Q: The target is a GCN5-related N-acetyltransferase from the Terrabacteria group.

Target sequence: MRPASVEEAAVASDILSEAARWLMERGQTLWHLEELTPELLRLVARQGELFLAYWQGQAVGTLIYQHTDPLFWPEVPAGTSAFVHKVAVRRAVAGQGVAAAMLAWAQERARAEGLAFLRLDTDFNRPKLRSFYEGLGFVCVGEKRVTRMGYPLHVALYELKL

Starting minibinder: SPTEEEIEERREQTLKEIKAQKKFLKKEIGPEKLFKAQEKTAKEVEEESPGGSDLEKLEAFMDKLGQIVLKYMNV

The two are predicted to dock like this:
């Protein structure tokens, strides 16, 4: 994993849009393409919060790594947690351990920063994805229903003690 | 020093980003809250940089509105 440059925001956008389209085709819409544009992801990259995973010289995965999450974790004190969002890998490498490696990287980064928890949210209604995070040691500590981009979303809240 | 071509390219990219930010916020928080955010942002840019160039003010607007966008980029 390495930080994306502002110019590499387009690469992250392409990876995320592939994943979003795949989910939409399966009736499991999570992200809307309007939140995944290169223009919006340049903003995230300028903050140093956008990351790319390279495998064999190609960008194959992306995530957003942040230190606050006011929408899903408003009660968490500053300086205690890292939060990962928009975890995605290209369909061509799905199921080959890239996502697990990306989350292991996020764990080690949060540990090196002296944080107590790594936290995330995921679609409540995707049991295989939830089992994946639970298999990595994440524990479900709640759920939330929110409106995103005018649409309802139900998420499970997960934390990993570091 | 940037060329005229480089200045125009930066302005076009900045306008493109602002357009994407407004489109996202309109859907995320609604048109009334977007309008208020735009007014507040424009006021702050003028107060903080009254003598700035058009491009500098536009980039500052993008950066400030972007901080609002970042609060909602968390799924």
């Amino acid at each position: 994993m390495r930080p994306a440059s502002v110019e590499e925001a387009a690469v992250a956008s392409d990876i995320l849009s592939e994943a979003a389209r795949w989910l939409m085709e399966r009736g499991q819409t999570l992200w809307h393409l309007e939140e995944l544009t290169p223009e919006l992801l340049r903003l995230v990259a300028r903050q140093g919060e956008l990351f790319l995973a390279y495998w064999q010289g190609q960008a194959v995965g992306t995530l957003i790594y942040q230190h606050t999450d006011p929408l899903f974790w408003p009660e968490v004190p500053a300086g205690t947690s890292a939060f990962v969002h928009k975890v995605a890998v290209r369909r061509a490498v799905a199921g080959q351990g890239v996502a697990a490696a990306m989350l292991a990287w996020a764990q080690e980064r949060a540990r090196a920063e002296g944080l107590a928890f790594l936290r995330l949210d995921t679609d409540f209604n995707r049991p295989k994805l939830r089992s994946f995070y639970e298999g990595l040691g994440f524990v479900c500590v709640g759920e939330k229903r929110v409106t995103r981009m005018g649409y309802p979303l139900h998420v499970a809240l997960y934390e990993l003690k570091l | 020093s940037p060329t005229e071509e480089e200045i125009e390219e930066r302005r076009e990219q900045t306008l493109k980003e602002i357009k994407a930010q407004k489109k996202f916020l309109k859907k995320e928080i609604g048109p009334e809250k977007l309008f208020k955010a735009q007014e507040k942002t424009a006021k702050e840019v003028e107060e903080e940089s009254p003598g700035g160039s058009d491009l500098e003010k536009l980039e500052a607007f993008m950066d400030k509105l972007g901080q609002i966008v970042l609060k909602y980029m968390n799924v």

A: All structures and binding outcomes here are computed predictions, not measurements.

Q: Is the T14A variant predicted to bind the target more strongly than the starting design?

A: No, it appears comparable. Binder position 14, in helix 1, makes no lasting contact with the target as either threonine or alanine. The starting design remains the template, the best design so far, on which the next edit is made.

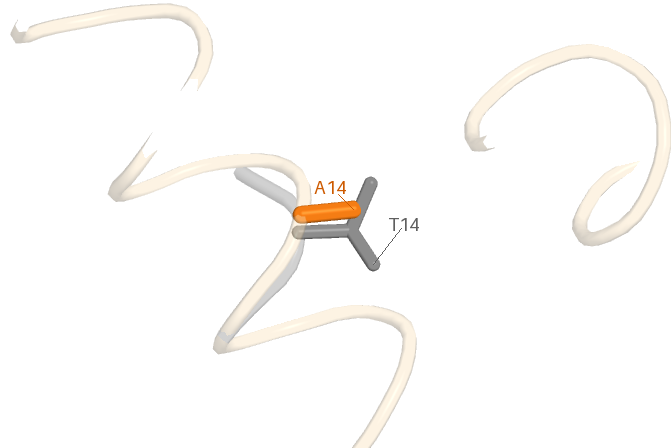
T14A is shown with the old side chain gray and the new one orange; target residues, blue in close-ups, are too distant to be drawn here. Dashes in these pictures mark polar contacts in a single prediction; some don't hold up in repeat predictions, and the text doesn't count them.

Q: Is E28P expected to be a gain-of-affinity edit?

A: No, predicted affinity falls sharply. In helix 1, E28 forms a salt bridge with target R148 and a hydrogen bond to the backbone of target M149. Proline can supply neither and may distort the helix, and the variant has no reliable bound structure.

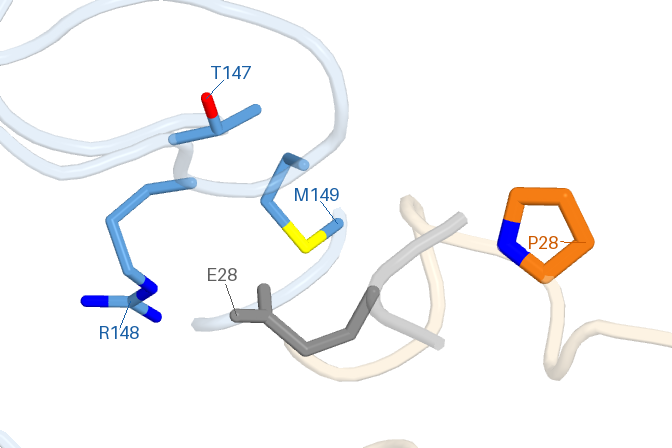
E28P is overlaid on the template's pose beside target T147, R148 and M149.

Q: How do the predictions classify D63E: affinity-enhancing, affinity-reducing or neutral?

A: Neutral. Neither acid holds a contact with the target from this helix 3 position. Elsewhere, binder K27 stops resting against target E34, at no evident cost. The template keeps D63.

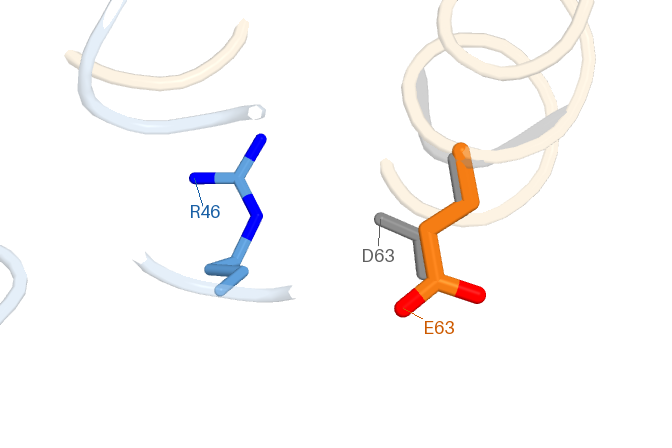
D63E is shown with target R46.

Q: Is F24D harmful or helpful to the modelled complex?

A: Very harmful. F24, in helix 1, lies against target E35, L40 and M149, whereas the variant cannot be placed with confidence. Aspartate probably fails because it removes a broad nonpolar surface and brings negative charge near target E35.

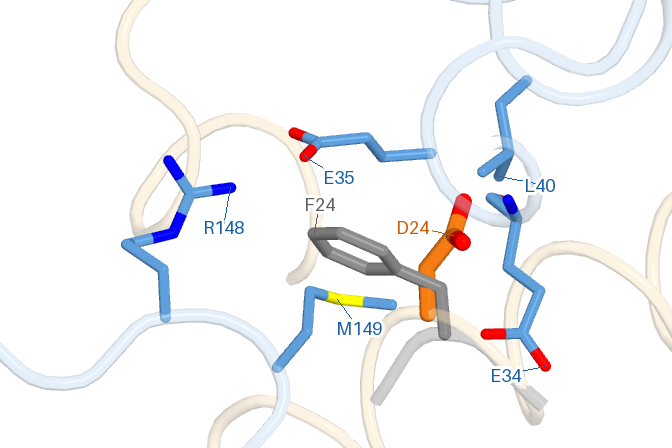
F24D is overlaid on the template's pose among target E34, E35, L40, R148 and M149.

Q: Is the variant with both I7K and M62R predicted to bind more strongly?

A: Yes, it appears to, and both edits enter the template. Position 7, in helix 1, has no stable target contact before or after. In helix 3, M62 only grazes target R46, while R62 lies against it despite their like charges. That points toward position 62, but the paired edits cannot be credited separately.

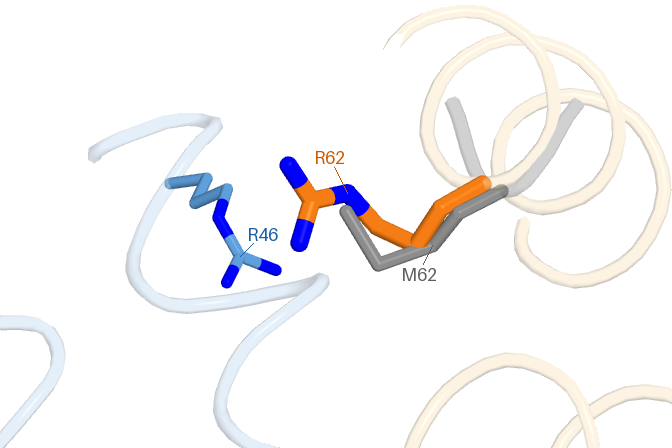
M62R is shown with target R46.

Q: Does R62F bring a predicted gain in affinity?

A: No, it greatly reduces predicted affinity. Phenylalanine keeps the contact with target R46 and adds target L43, but binder Q13 and E17 lose their packing against target R42, and binder A20 leaves target L40. The rigid ring may shift the binder enough to loosen helix 1.

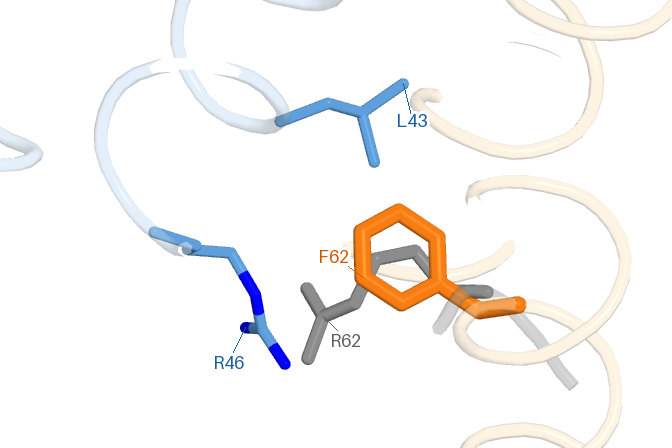
R62F is shown with target L43 and R46.

Q: Is R62A predicted to be affinity-enhancing, affinity-reducing or neutral?

A: Affinity-reducing, in the prediction. Alanine loses the contact with target R46, presumably because it is too short. Binder E17 also stops packing against target R42. New contacts from binder Q21 to target L43 and binder N74 to target D69 apparently do not compensate.

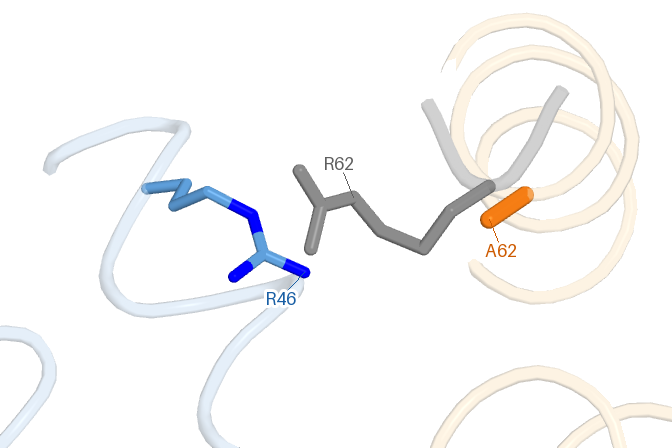
R62A is shown with target R46.

Q: Is A20L expected to harm or help the complex?

A: To harm it. In helix 1, A20 nestles against target E39 and L40, while leucine keeps only E39. Contacts are gained and lost elsewhere, and one loss is the hydrogen bond from binder V75's backbone to target K86. This spot seems to suit a small side chain.

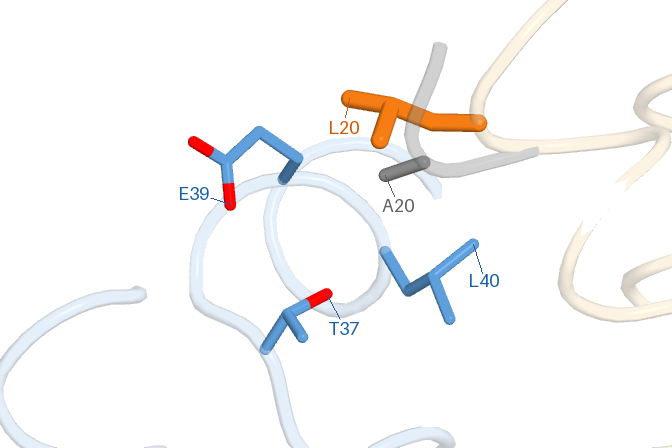
A20L is shown with target T37, E39 and L40.

Q: Is the N74M variant predicted to bind more strongly?

A: No, it appears comparable. In the binder's terminal loop, N74 touches target D69, and its backbone hydrogen-bonds to target H85. Methionine instead settles against target V44, I64, Q66 and H85. The new packing may simply offset what is lost, and N74 stays.

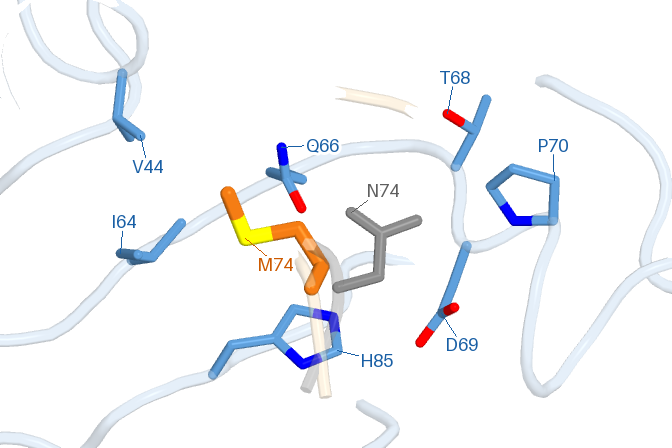
N74M is shown with target V44, I64, Q66, D69 and H85.

Q: Is V75S a gain-of-affinity edit in the predictions?

A: No, predicted affinity is about unchanged, so V75 stays. At the binder's last position, serine retains the contact with target F72 and the backbone hydrogen bond to target K86. It trades packing against target R148 for a hydrogen bond to it, apparently an even exchange.

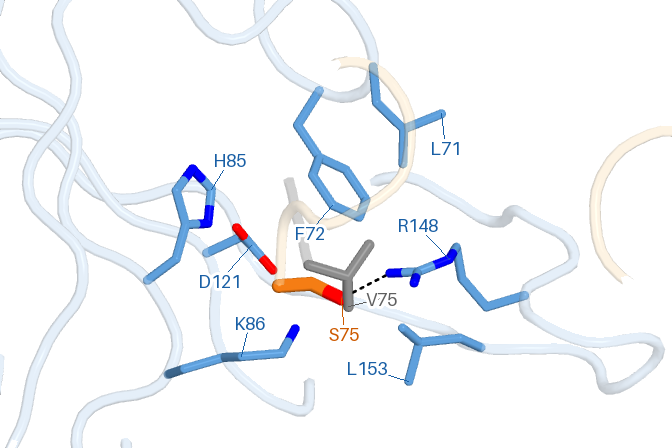
V75S is shown with target residues including F72, K86 and R148.

Q: How would you classify the predicted effect of E17R on affinity?

A: Strongly affinity-reducing. From helix 1, E17 lies against target E39 and R42 and forms salt bridges with target R42 and R46. With arginine, no trustworthy complex is predicted. Reversing the charge probably turns attraction into repulsion.

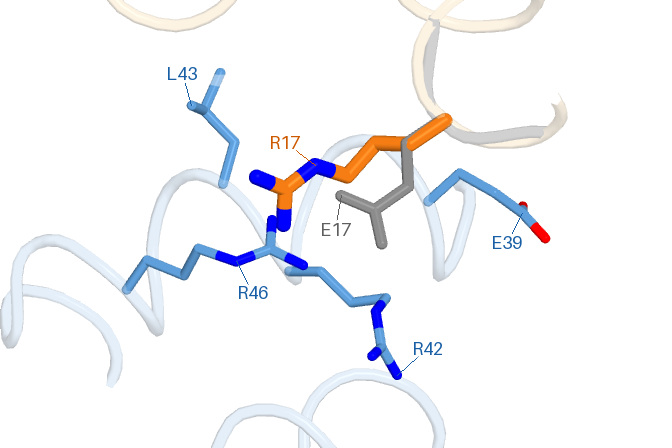
E17R is overlaid on the template's pose beside target E39, R42, L43 and R46.

Q: Is R62E harmful or helpful to the predicted complex?

A: Neither; it is roughly neutral. Glutamate replaces the like-charge pairing with a salt bridge to target R46. However, binder Q13 and E17 lose their packing against target R42, and the terminal loop's contacts rearrange, so gains and losses may cancel. Either charge seems acceptable here, and the template keeps R62.

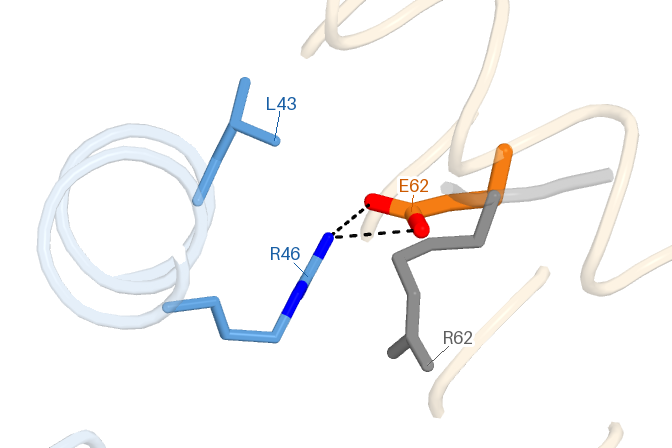
R62E is shown with target L43 and R46.

Q: Is the R62W variant predicted to bind more strongly?

A: No, it appears to bind more weakly. Tryptophan reaches target L43 as well as R46, but helix 1 loses the same contacts with target R42 and L40 as it does with phenylalanine, despite gains in the terminal loop. Taken together, the variants suggest that position 62 prefers a flexible, charged side chain with some reach.

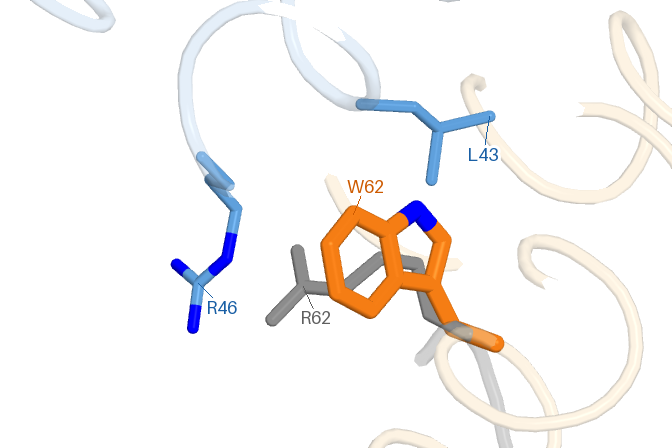
R62W is shown with target L43 and R46.

Q: Is Y72D expected to raise affinity?

A: No, it reduces predicted affinity. At the end of helix 3, the backbone of Y72 hydrogen-bonds to target R148, which aspartate only brushes despite its opposite charge. Binder N74 also loses target D69, and binder V75 loses target F72 and K86. Tyrosine may help position the loop that follows it.

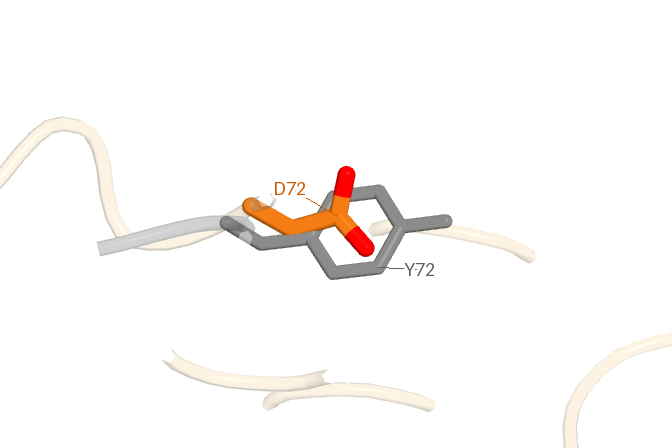
Y72D is shown with no target residue near enough to draw.

Q: Do the predictions make E17Q affinity-enhancing, affinity-reducing or neutral?

A: Affinity-reducing, by a wide margin, with no convincing bound arrangement predicted. Glutamine is close to glutamate in size but cannot form its salt bridges with target R42 and R46. Alongside E17R, this suggests that the negative charge itself matters.

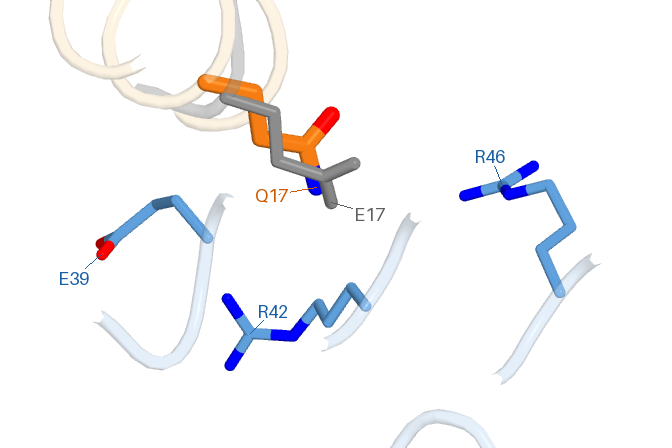
E17Q is shown with target E39, R42 and R46.

Q: Does F24E harm or help the modelled complex?

A: It harms it severely, leaving the binder's placement uncertain. Glutamate is longer than aspartate, yet seems no more able to replace the ring against target E35, L40 and M149. Both results fit a site that favors nonpolar bulk over an acid.

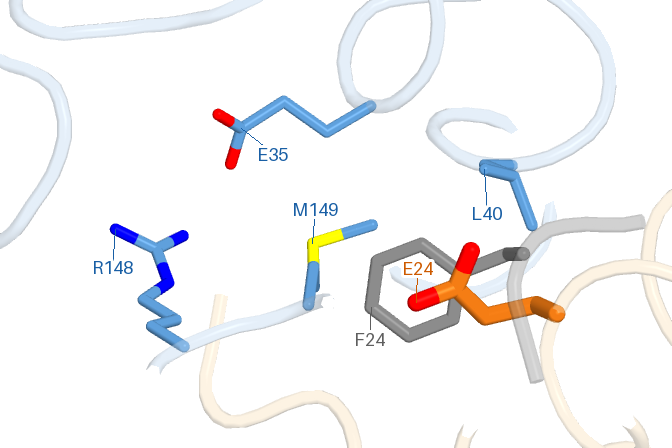
F24E is shown with target E35, L40, R148 and M149.

Q: Is the G66A variant predicted to bind more strongly?

A: Yes, it appears to, and A66 joins the template. In helix 3, glycine hardly reaches target L43, while alanine rests against it. Binder Q21 and R62 also gain contact with that leucine as binder L70 loses it, among other shifts. The added methyl probably fills a small gap, and may also steady the helix.

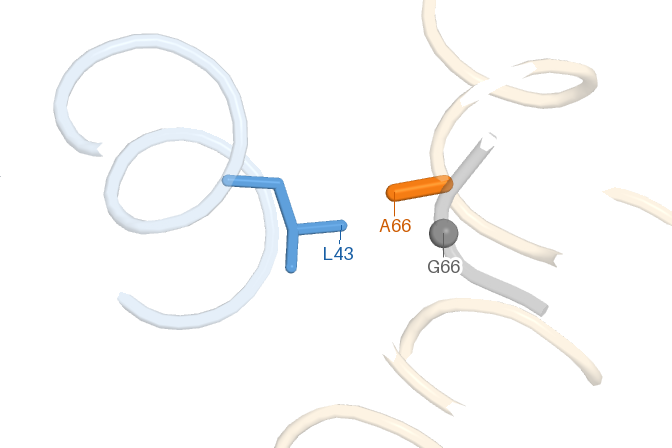
G66A is shown with target L43.

Q: Is V75I predicted to be a gain-of-affinity edit?

A: No, predicted affinity drops. In the current template, V75 touches target L30, F72 and L153, and its backbone hydrogen-bonds to target K86 and D121. Isoleucine keeps these, adding packing against target R148 and backbone hydrogen bonds to target W31 and H85. The contacts do not explain the decline.

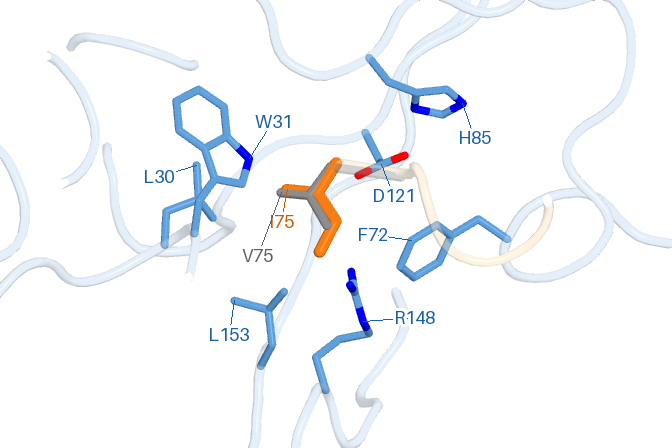
V75I is shown with target L30, W31, F72, H85, D121, R148 and L153.

Q: How is Q21I classified for predicted affinity?

A: Affinity-enhancing, so it enters the template. Both side chains reach from helix 1 to target L43, but nonpolar isoleucine is probably a better partner for leucine than a polar amide is. Binder Y72 also gains packing against target R148.

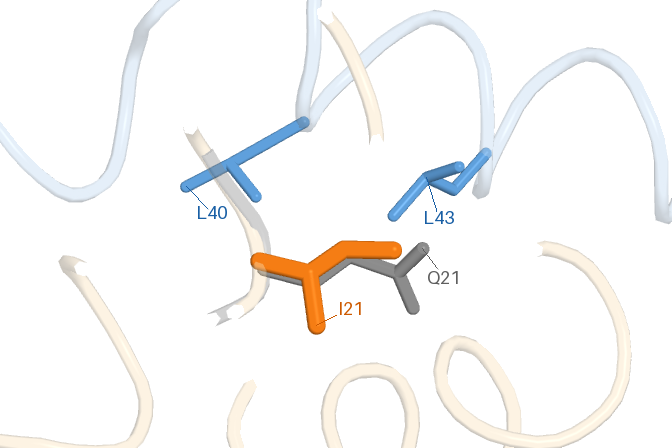
Q21I is shown with target L40 and L43.

Q: Which design is best overall?

A: The one carrying I7K, Q21I, M62R and G66A. It is predicted to bind far better than the starting design, with a confidently modelled interface.

Final sequence: SPTEEEKEERREQTLKEIKAIKKFLKKEIGPEKLFKAQEKTAKEVEEESPGGSDLEKLEAFRDKLAQIVLKYMNV

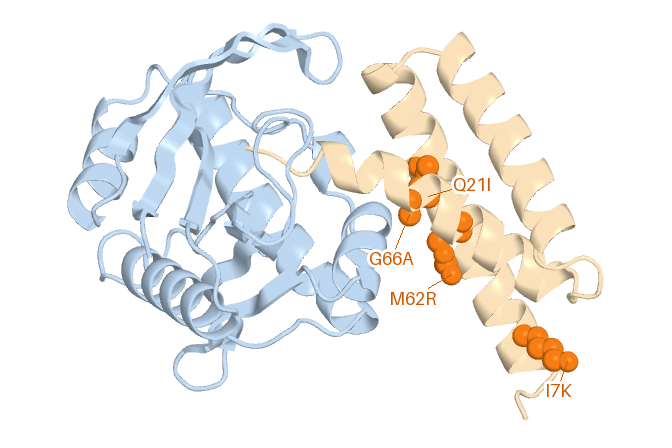
The final complex is shown with the target pale blue, the binder pale orange and the side chains changed by I7K, Q21I, M62R and G66A as orange spheres.

Q: What does this target want from a binder?

A: The predictions favor a helix 1 anchored by an acid at position 17 facing target R42 and R46, a large nonpolar residue at 24 against target L40 and M149, and glutamate at 28 beside target R148. The evidence at 28 is less specific, since proline changes the backbone as well as the charge.

Around target L43, they favor nonpolar side chains of fitting size, with isoleucine at binder position 21 and alanine at 66. Nearby, position 20 does better as alanine than leucine, and 62 does best with arginine or glutamate beside target R46. At the binder's end, they favor keeping Y72 and a loop whose backbone hydrogen-bonds to target H85, K86 and D121. That loop tolerates methionine at 74 or serine at 75, at least in an earlier template.

The predictions argue against removing or reversing the charge at 17, acids at 24, proline at 28, aromatic rings or alanine at 62, aspartate at 72 and isoleucine at 75. They do not reliably reward extra contacts, particularly when a bulkier residue comes with lost packing along helix 1.